A nanobody against a PKD-like domain from Bacteroidota

A tyrosine on one loop of the target offers a binder two things at once: a flat ring to lie against and polar groups for hydrogen bonds. It belongs to a PKD-like domain-containing protein from Bacteroidota, which is paired here with a nanobody. Every structure and every effect on binding below is a computed estimate, and none has been measured.

The target sequence, possibly a single domain of the protein, is: MLFALSTSCENEEYEYLPPTFLKISGVASVTANSSKDYYTFYLDDADYVWTVPTGASITSGQGTSHVVVHFGTTGGTISVEAQGMKAEKAITVN

The starting nanobody, numbered sequentially and not by an antibody scheme, is: QVQLVESGGGSVQAGGSLRLSCAASGSTSGIVLMGWYRQAPGKQRELVAAIYTVGLAQYADFVKGRFTISRDNAKNTVYLQMNSLKPEDTAVYYCKALKWKPGGGYGADDYWGQGTQVTVSS

Folding the sequences together gives this model.
Amino acid sequence: MLFALSTSCENEEYEYLPPTFLKISGVASVTANSSKDYYTFYLDDADYVWTVPTGASITSGQGTSHVVVHFGTTGGTISVEAQGMKAEKAITVN
Amino acid sequence: QVQLVESGGGSVQAGGSLRLSCAASGSTSGIVLMGWYRQAPGKQRELVAAIYTVGLAQYADFVKGRFTISRDNAKNTVYLQMNSLKPEDTAVYYCKALKWKPGGGYGADDYWGQGTQVTVSS
Repeated sequence: MLFALSTSCENEEYEYLPPTFLKISGVASVTANSSKDYYTFYLDDADYVWTVPTGASITSGQGTSHVVVHFGTTGGTISVEAQGMKAEKAITVN
Repeated sequence: QVQLVESGGGSVQAGGSLRLSCAASGSTSGIVLMGWYRQAPGKQRELVAAIYTVGLAQYADFVKGRFTISRDNAKNTVYLQMNSLKPEDTAVYYCKALKWKPGGGYGADDYWGQGTQVTVSS
């Protein structure tokens, strides 16, 4: 129950469907040339489109609510769109 | 190439509890998410709850805090603890696994269990 212990022990809130907006779960600061997981809300029958910073690539999961991103040396914005909703997350590469 | 086996269904009176289990076997590497759907006779199948391998969980609005999804990664098994059951929860409950396409391909494949009957009498 890793994410259930993030910021609010015993009071961790779960997402209820359907959401009114997307959000991206994952770290905002990464080491150069590392891979990290990013998640958004699972929506039944949704098509997901993720965009990653220049020099980064999606190594698994494009088209789904969970992707693995391999970063180069340059940060930027990760974004996702599904069912007319969009979310962005700023990424710093160290 | 993924097999899902549900268990734990049965009959219970309103207000009672049941715990469903879904064990995944076969080529389970690359499973992104597992979840529970339900289908009552004459109704469309609907998502009940889903959980990522990392443990992030999501619930349908009608759950209203009555159900809890959890997972045991070592056993590739997910659970649905159903409390405060109501007659309208009567349905066949199906486990689903979402697995990434091999080789980093686009999208995922769905795998379904056989279903387990839950019957809640008033």

That tyrosine is the target's Tyr42, and at the start the binder's Leu33, Tyr37, Leu47, Gln58 and Lys96 surround it. The binder's CDR2 also gathers around the target's Tyr39, while CDR3 lies along the target's stretch from Ser60 to Val68. Each trial alters the incumbent, the best design so far, and is compared with it.

In terms of predicted binding, Tyr59Ile in CDR2 is an improvement over the starting design. The old tyrosine rests against the target's Tyr16. Isoleucine lies against the target's Tyr14 instead, and its backbone forms a hydrogen bond with that of the target's Glu15. A compact, β-branched residue favors an extended backbone, which may help the two chains pair here. The variant becomes the incumbent.

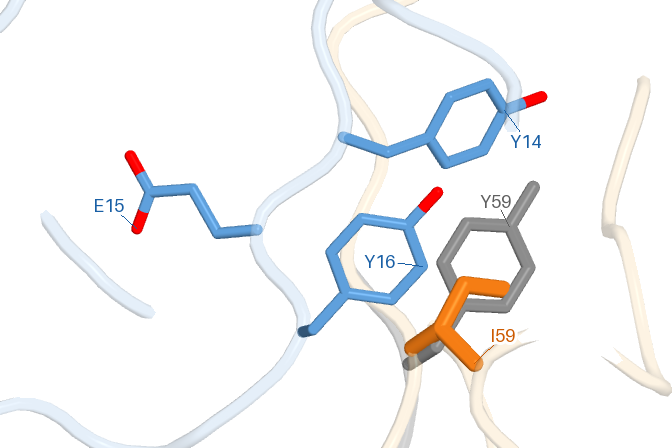
Tyr59Ile beside the target's Tyr14, Glu15 and Tyr16, with the old side chain gray, the new one orange and target residues blue. Only one of the repeated predictions is pictured each time, with dashes for its possible hydrogen bonds; the text counts only contacts that most of the models share.

The next trial evaluates Val32Tyr in CDR1, and the result is modelled as a tighter binder than the incumbent. Valine reaches only the target's His66, whereas the larger ring covers Thr64 as well, a plausible source of the gain. The pose also shifts, bringing the binder's Tyr52 against the target's Ser65 and taking the binder's Ile59 off the target's Tyr14. Tyr32 is carried forward.

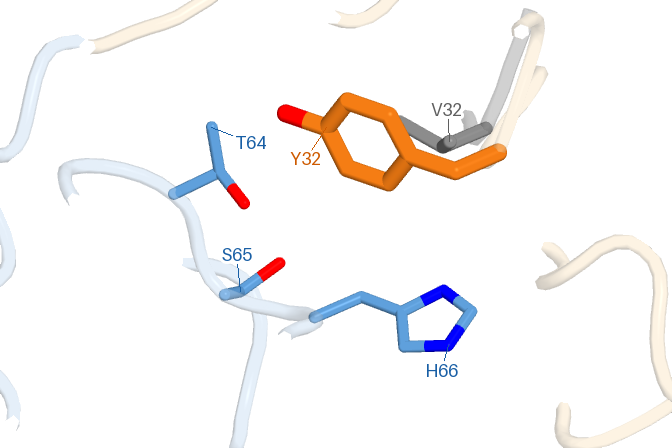
Val32Tyr beside the target's Thr64, Ser65 and His66.

With Leu56Ser in CDR2 and Gly104Asp in CDR3, the computed hold on the target loosens sharply. In the incumbent, Leu56 leans on the target's Tyr39 and Gly104 only grazes the target's Thr59; the variant has no reliable placement. Serine gives up nonpolar surface, and aspartate adds charge while restricting a flexible backbone. Either could be responsible, and neither is kept.

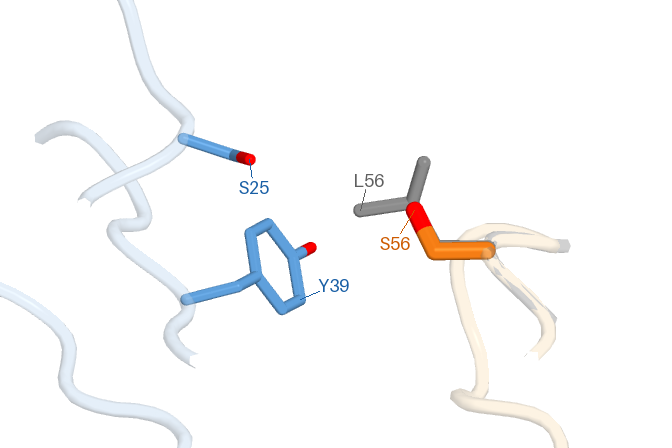
Leu56Ser, overlaid on the incumbent's pose, near the target's Ser25 and Tyr39.

Gln58Ile in CDR2 is, by prediction, a large loss for binding. Glutamine lies along the target's Phe41 and Tyr42 and forms a hydrogen bond to the backbone of Tyr42. With isoleucine, no dependable complex emerges. Two aromatic neighbors might seem to invite a hydrophobic residue, but this one has no amide, and it probably leaves the target's backbone without a partner.

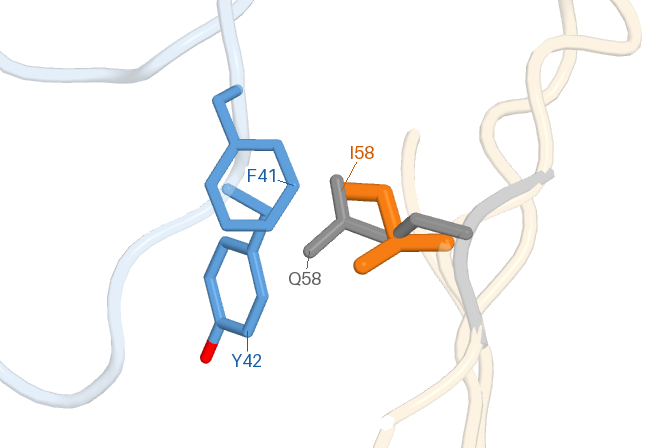
Gln58Ile, overlaid on the incumbent's pose, near the target's Phe41 and Tyr42.

The expected affinity of the Tyr52Glu variant is far lower than that of the incumbent. This CDR2 tyrosine fits against the target's Tyr39, Ser65 and His66, with hydrogen bonds to Ser65 and to the backbones of Thr40 and Ser65. The glutamate variant cannot be placed with confidence. A carboxylate accepts hydrogen bonds, but it lacks the ring's broad face and is costly to remove from water.

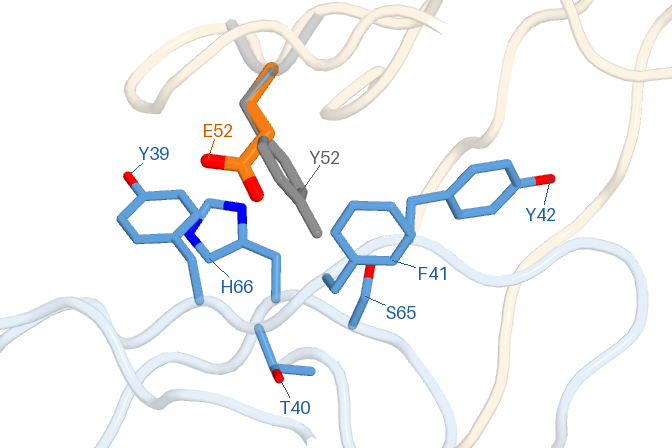
Tyr52Glu, overlaid on the incumbent's pose, among the target's Tyr39, Thr40, Ser65 and His66.

For modelled binding, Tyr52Trp is a long step backward from the incumbent. Tryptophan still meets the target's Tyr39 and His66 and adds Tyr42, but it makes none of the tyrosine's hydrogen bonds. The pose shifts, and the binder's Trp100 loses its packing against the target's Thr64. Aromatic surface alone is apparently not enough at this position.

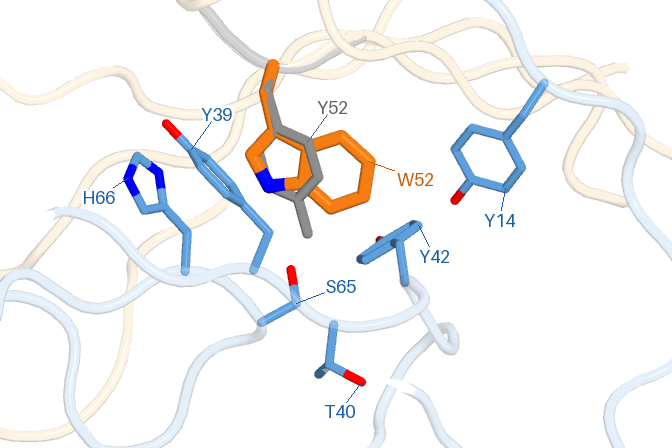
Tyr52Trp, with the earlier binder overlaid on the new pose, among the target's Tyr39, Thr40, Tyr42, Ser65 and His66.

Val54Thr in CDR2 is tried next, and it yields a looser predicted binder than the incumbent. Threonine keeps the valine's contact with the target's Tyr39 and adds a hydrogen bond to it. The binder's Ala57 and Lys64 also gain contacts with the target's Tyr14 and Tyr16, respectively. However, the binder's Tyr52 loses its bond to the backbone of the target's Ser65. That loss, or the cost of burying a hydroxyl, may outweigh the additions.

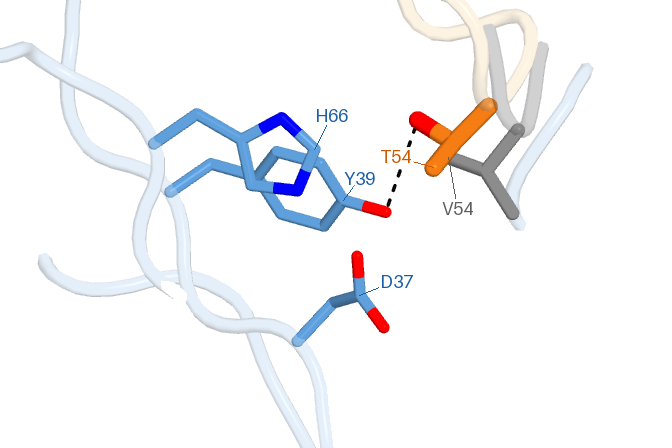
Val54Thr beside the target's Asp37, Tyr39 and His66.

With Val54Lys, the modelled grip on the target weakens greatly. A short nonpolar side chain against the target's Tyr39 gives way to a long, charged one, and the binder finds no convincing pose. The target's Asp37 is nearby, but there is no evidence of a salt bridge. Together with the threonine result, this suggests a preference for hydrocarbon here.

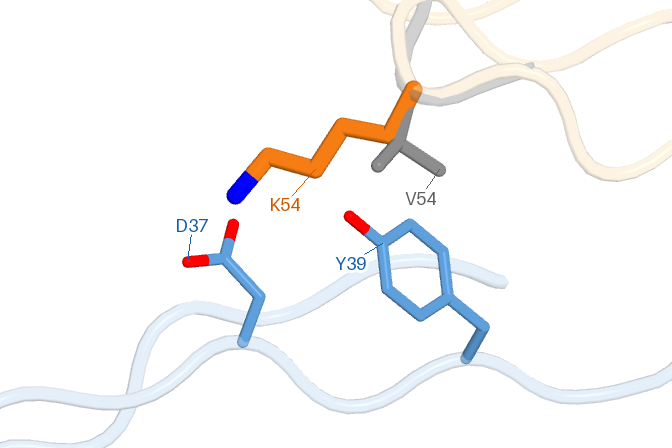
Val54Lys, overlaid on the incumbent's pose, near the target's Asp37 and Tyr39.

The pair Tyr32Phe and Tyr52Phe is computed to be a heavy loss for binding. Each removes only a hydroxyl, yet the arrangement of the complex becomes uncertain. In the incumbent, Tyr32 simply rests on the target's Thr64 and His66, while Tyr52 has hydrogen bonds to the target's Thr40 and Ser65. That makes position 52 the likelier cause, although the trial cannot separate the two.

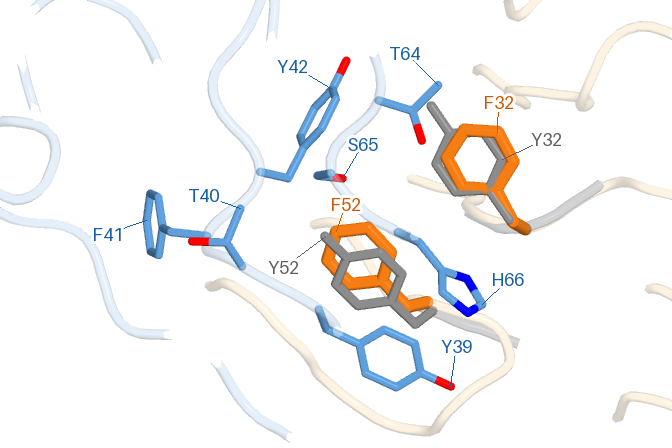
Tyr32Phe and Tyr52Phe, overlaid on the incumbent's pose, near the target's Tyr39, Thr40, Thr64, Ser65 and His66.

The predicted affinity of the Tyr106Ala variant is lower than the incumbent's. This CDR3 tyrosine spans the target's Gln62 and Gly63, and alanine retains only Gln62. Glycine leaves its backbone exposed for a flat ring to cover, and a methyl group is presumably too small to do the same. The tyrosine stays.

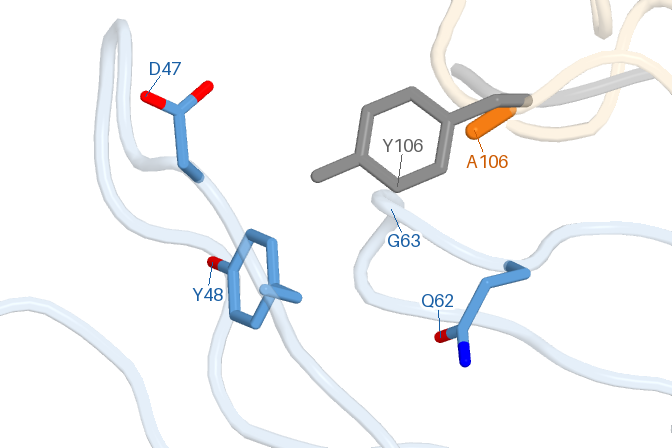
Tyr106Ala near the target's Asp47, Tyr48, Gln62 and Gly63.

In terms of computed binding, Tyr32Trp together with Val54Ile is an advance on the incumbent. The partners are unchanged: the target's Thr64 and His66 for position 32, and its Tyr39 for position 54. The pose shifts, the binder's Tyr52 keeps its hydrogen bonds but stops packing against the target's Ser65 and His66, and the binder's Lys96 loses a salt bridge to the target's Asp44. These contacts do not explain the gain. Larger nonpolar surfaces may fit more fully, but neither substitution can be credited alone. Both enter the new incumbent.

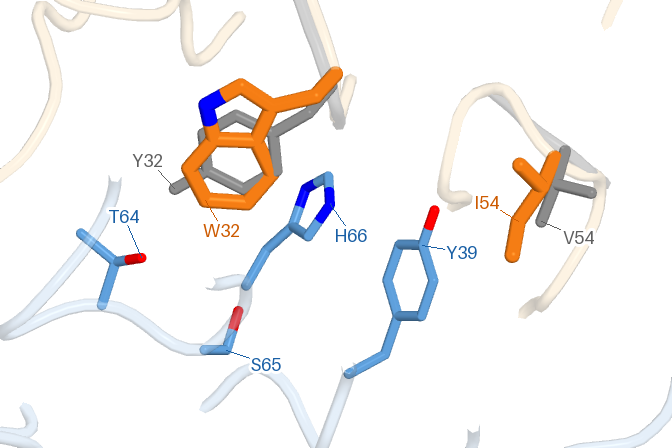
Tyr32Trp and Val54Ile, with the earlier binder overlaid on the new pose, beside the target's Tyr39, Thr64, Ser65 and His66.

Tyr52Gln is evaluated on this background, and the result is expected to bind far more loosely. The tyrosine still joins the target's Tyr39, Thr40 and Ser65, while the glutamine variant has no trustworthy pose. An amide can form hydrogen bonds without bringing a charge, so polarity alone seems insufficient too. The site probably needs a hydroxyl held in place by a rigid ring.

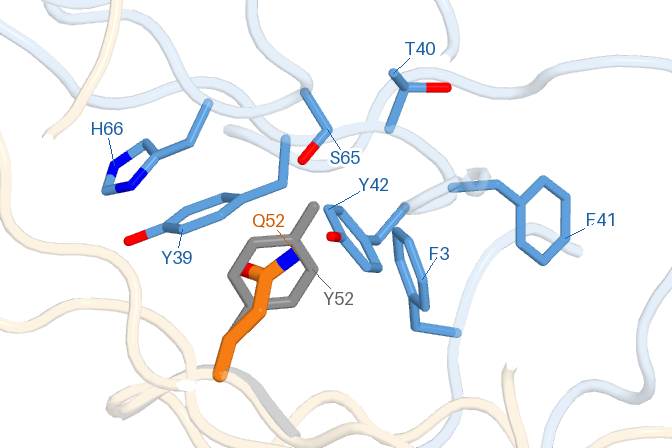
Tyr52Gln, overlaid on the incumbent's pose, among the target's Tyr39, Thr40, Ser65 and His66.

With Trp32Ala and Leu56Val, the predicted hold slackens severely. Trp32 covers the target's Thr64 and His66, and Leu56 now touches the target's Phe3 as well as Tyr39. Once both are shortened, no credible complex is found. Lost packing is a reasonable explanation, though its division between the two sites is unknown.

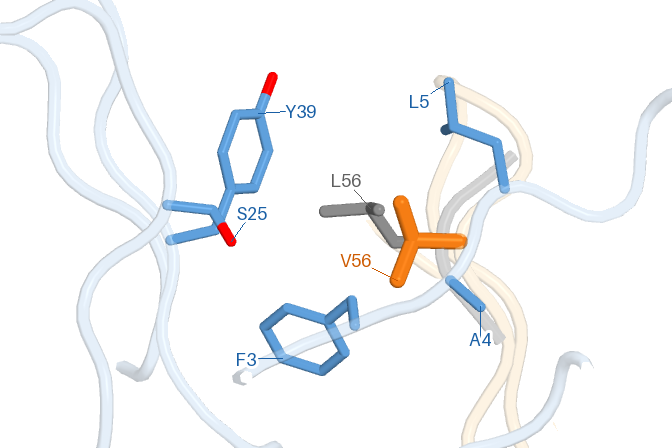
Leu56Val, overlaid on the incumbent's pose, near the target's Phe3, Ser25 and Tyr39.

Gly104Tyr comes out as a large loss for modelled binding. The glycine just brushes the target's Thr59 and Ser60, and the tyrosine variant settles into no clear pose. Such faint contacts say little about the cause. CDR3 may need glycine's backbone freedom here, or there may be no room for a side chain.

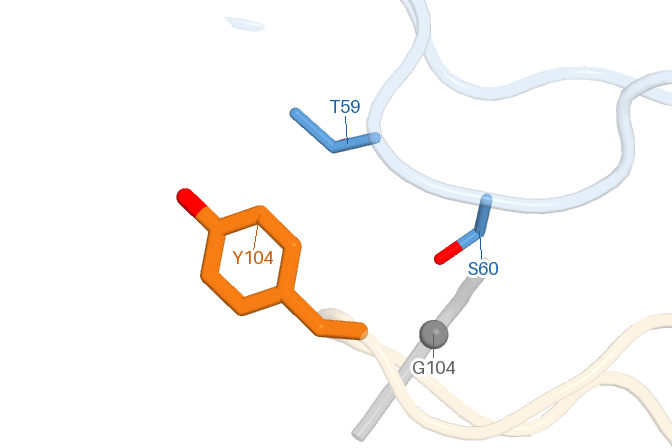
Gly104Tyr, overlaid on the incumbent's pose, near the target's Thr59 and Ser60.

The computed affinity of the Tyr106Gly variant falls far below the incumbent's. Where the ring lies across the target's Gln62 and Gly63, glycine makes only glancing contact with Gly61 and Gln62. As with alanine, lost coverage is the likely cause, and a third consecutive glycine may also make the binder's loop too mobile.

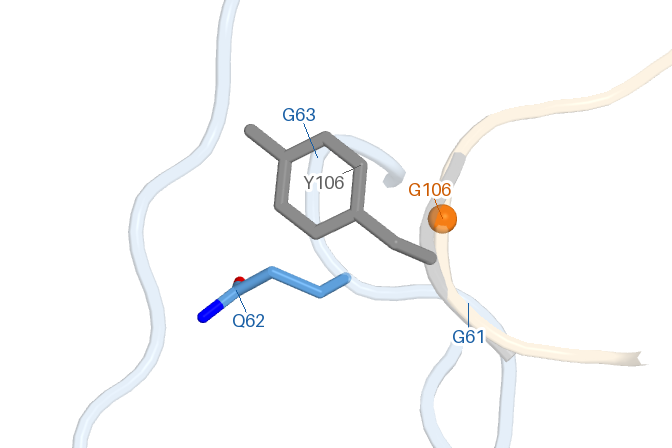
Tyr106Gly beside the target's Gly61, Gln62 and Gly63.

As regards predicted binding, Tyr106Arg is a major step backward. Arginine keeps the tyrosine's contacts with the target's Gln62 and Gly63, and adds a salt bridge to its Asp47 and a hydrogen bond to the backbone of its Tyr48. The binder's Tyr52 also regains the target's His66. The contacts therefore do not account for the outcome. Desolvating and ordering a flexible, charged side chain may cost more than the new bonds return.

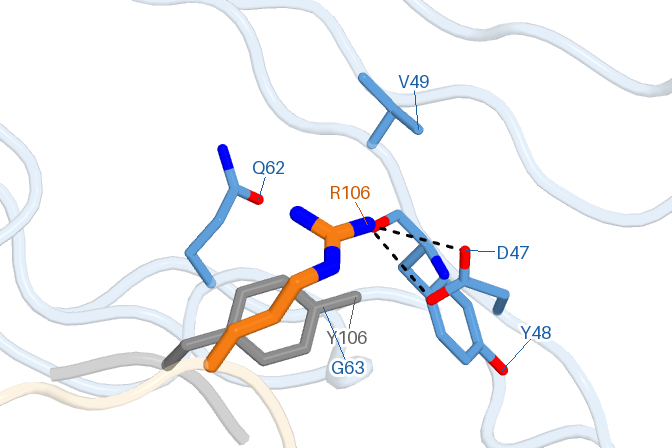
Tyr106Arg among the target's Asp47, Tyr48, Gln62 and Gly63.

The best design overall carries Val32Trp, Val54Ile and Tyr59Ile. It is predicted to bind far better than the starting nanobody, with a confidently modelled interface.

Its sequence is: QVQLVESGGGSVQAGGSLRLSCAASGSTSGIWLMGWYRQAPGKQRELVAAIYTIGLAQIADFVKGRFTISRDNAKNTVYLQMNSLKPEDTAVYYCKALKWKPGGGYGADDYWGQGTQVTVSS

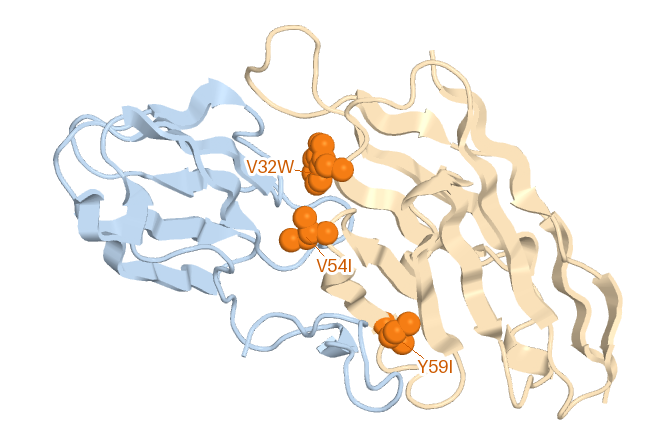
The whole final complex, with the target pale blue, the binder pale orange and the side chains that differ from the start as orange spheres.

Against this target, the predictions favor a binder with tyrosine at 52, combining a ring against the target's Tyr39 with hydrogen bonds to its Thr40 and Ser65. They favor glutamine at 58 for the backbone of the target's Tyr42, a large aromatic at 32 over its Thr64 and His66, and tyrosine at 106 over its Gln62 and Gly63. Position 54 suits a branched hydrocarbon beside the target's Tyr39, and isoleucine at 59 suits backbone pairing with its Glu15 and Leu17. Glycine is best left at 104, as is leucine at 56, although the latter is altered only in paired substitutions. The binder's Trp100 and its other residues around the target's Tyr42 also carry the modelled interface but remain untested.

The predictions disfavor replacing the binder's Tyr52 or Gln58, shrinking its aromatic side chains, and putting polar or charged groups at 54. They also warn against trading a well-seated nonpolar or aromatic residue for an extra hydrogen bond or salt bridge, since at both 54 and 106 the added bonds come with weaker predicted binding.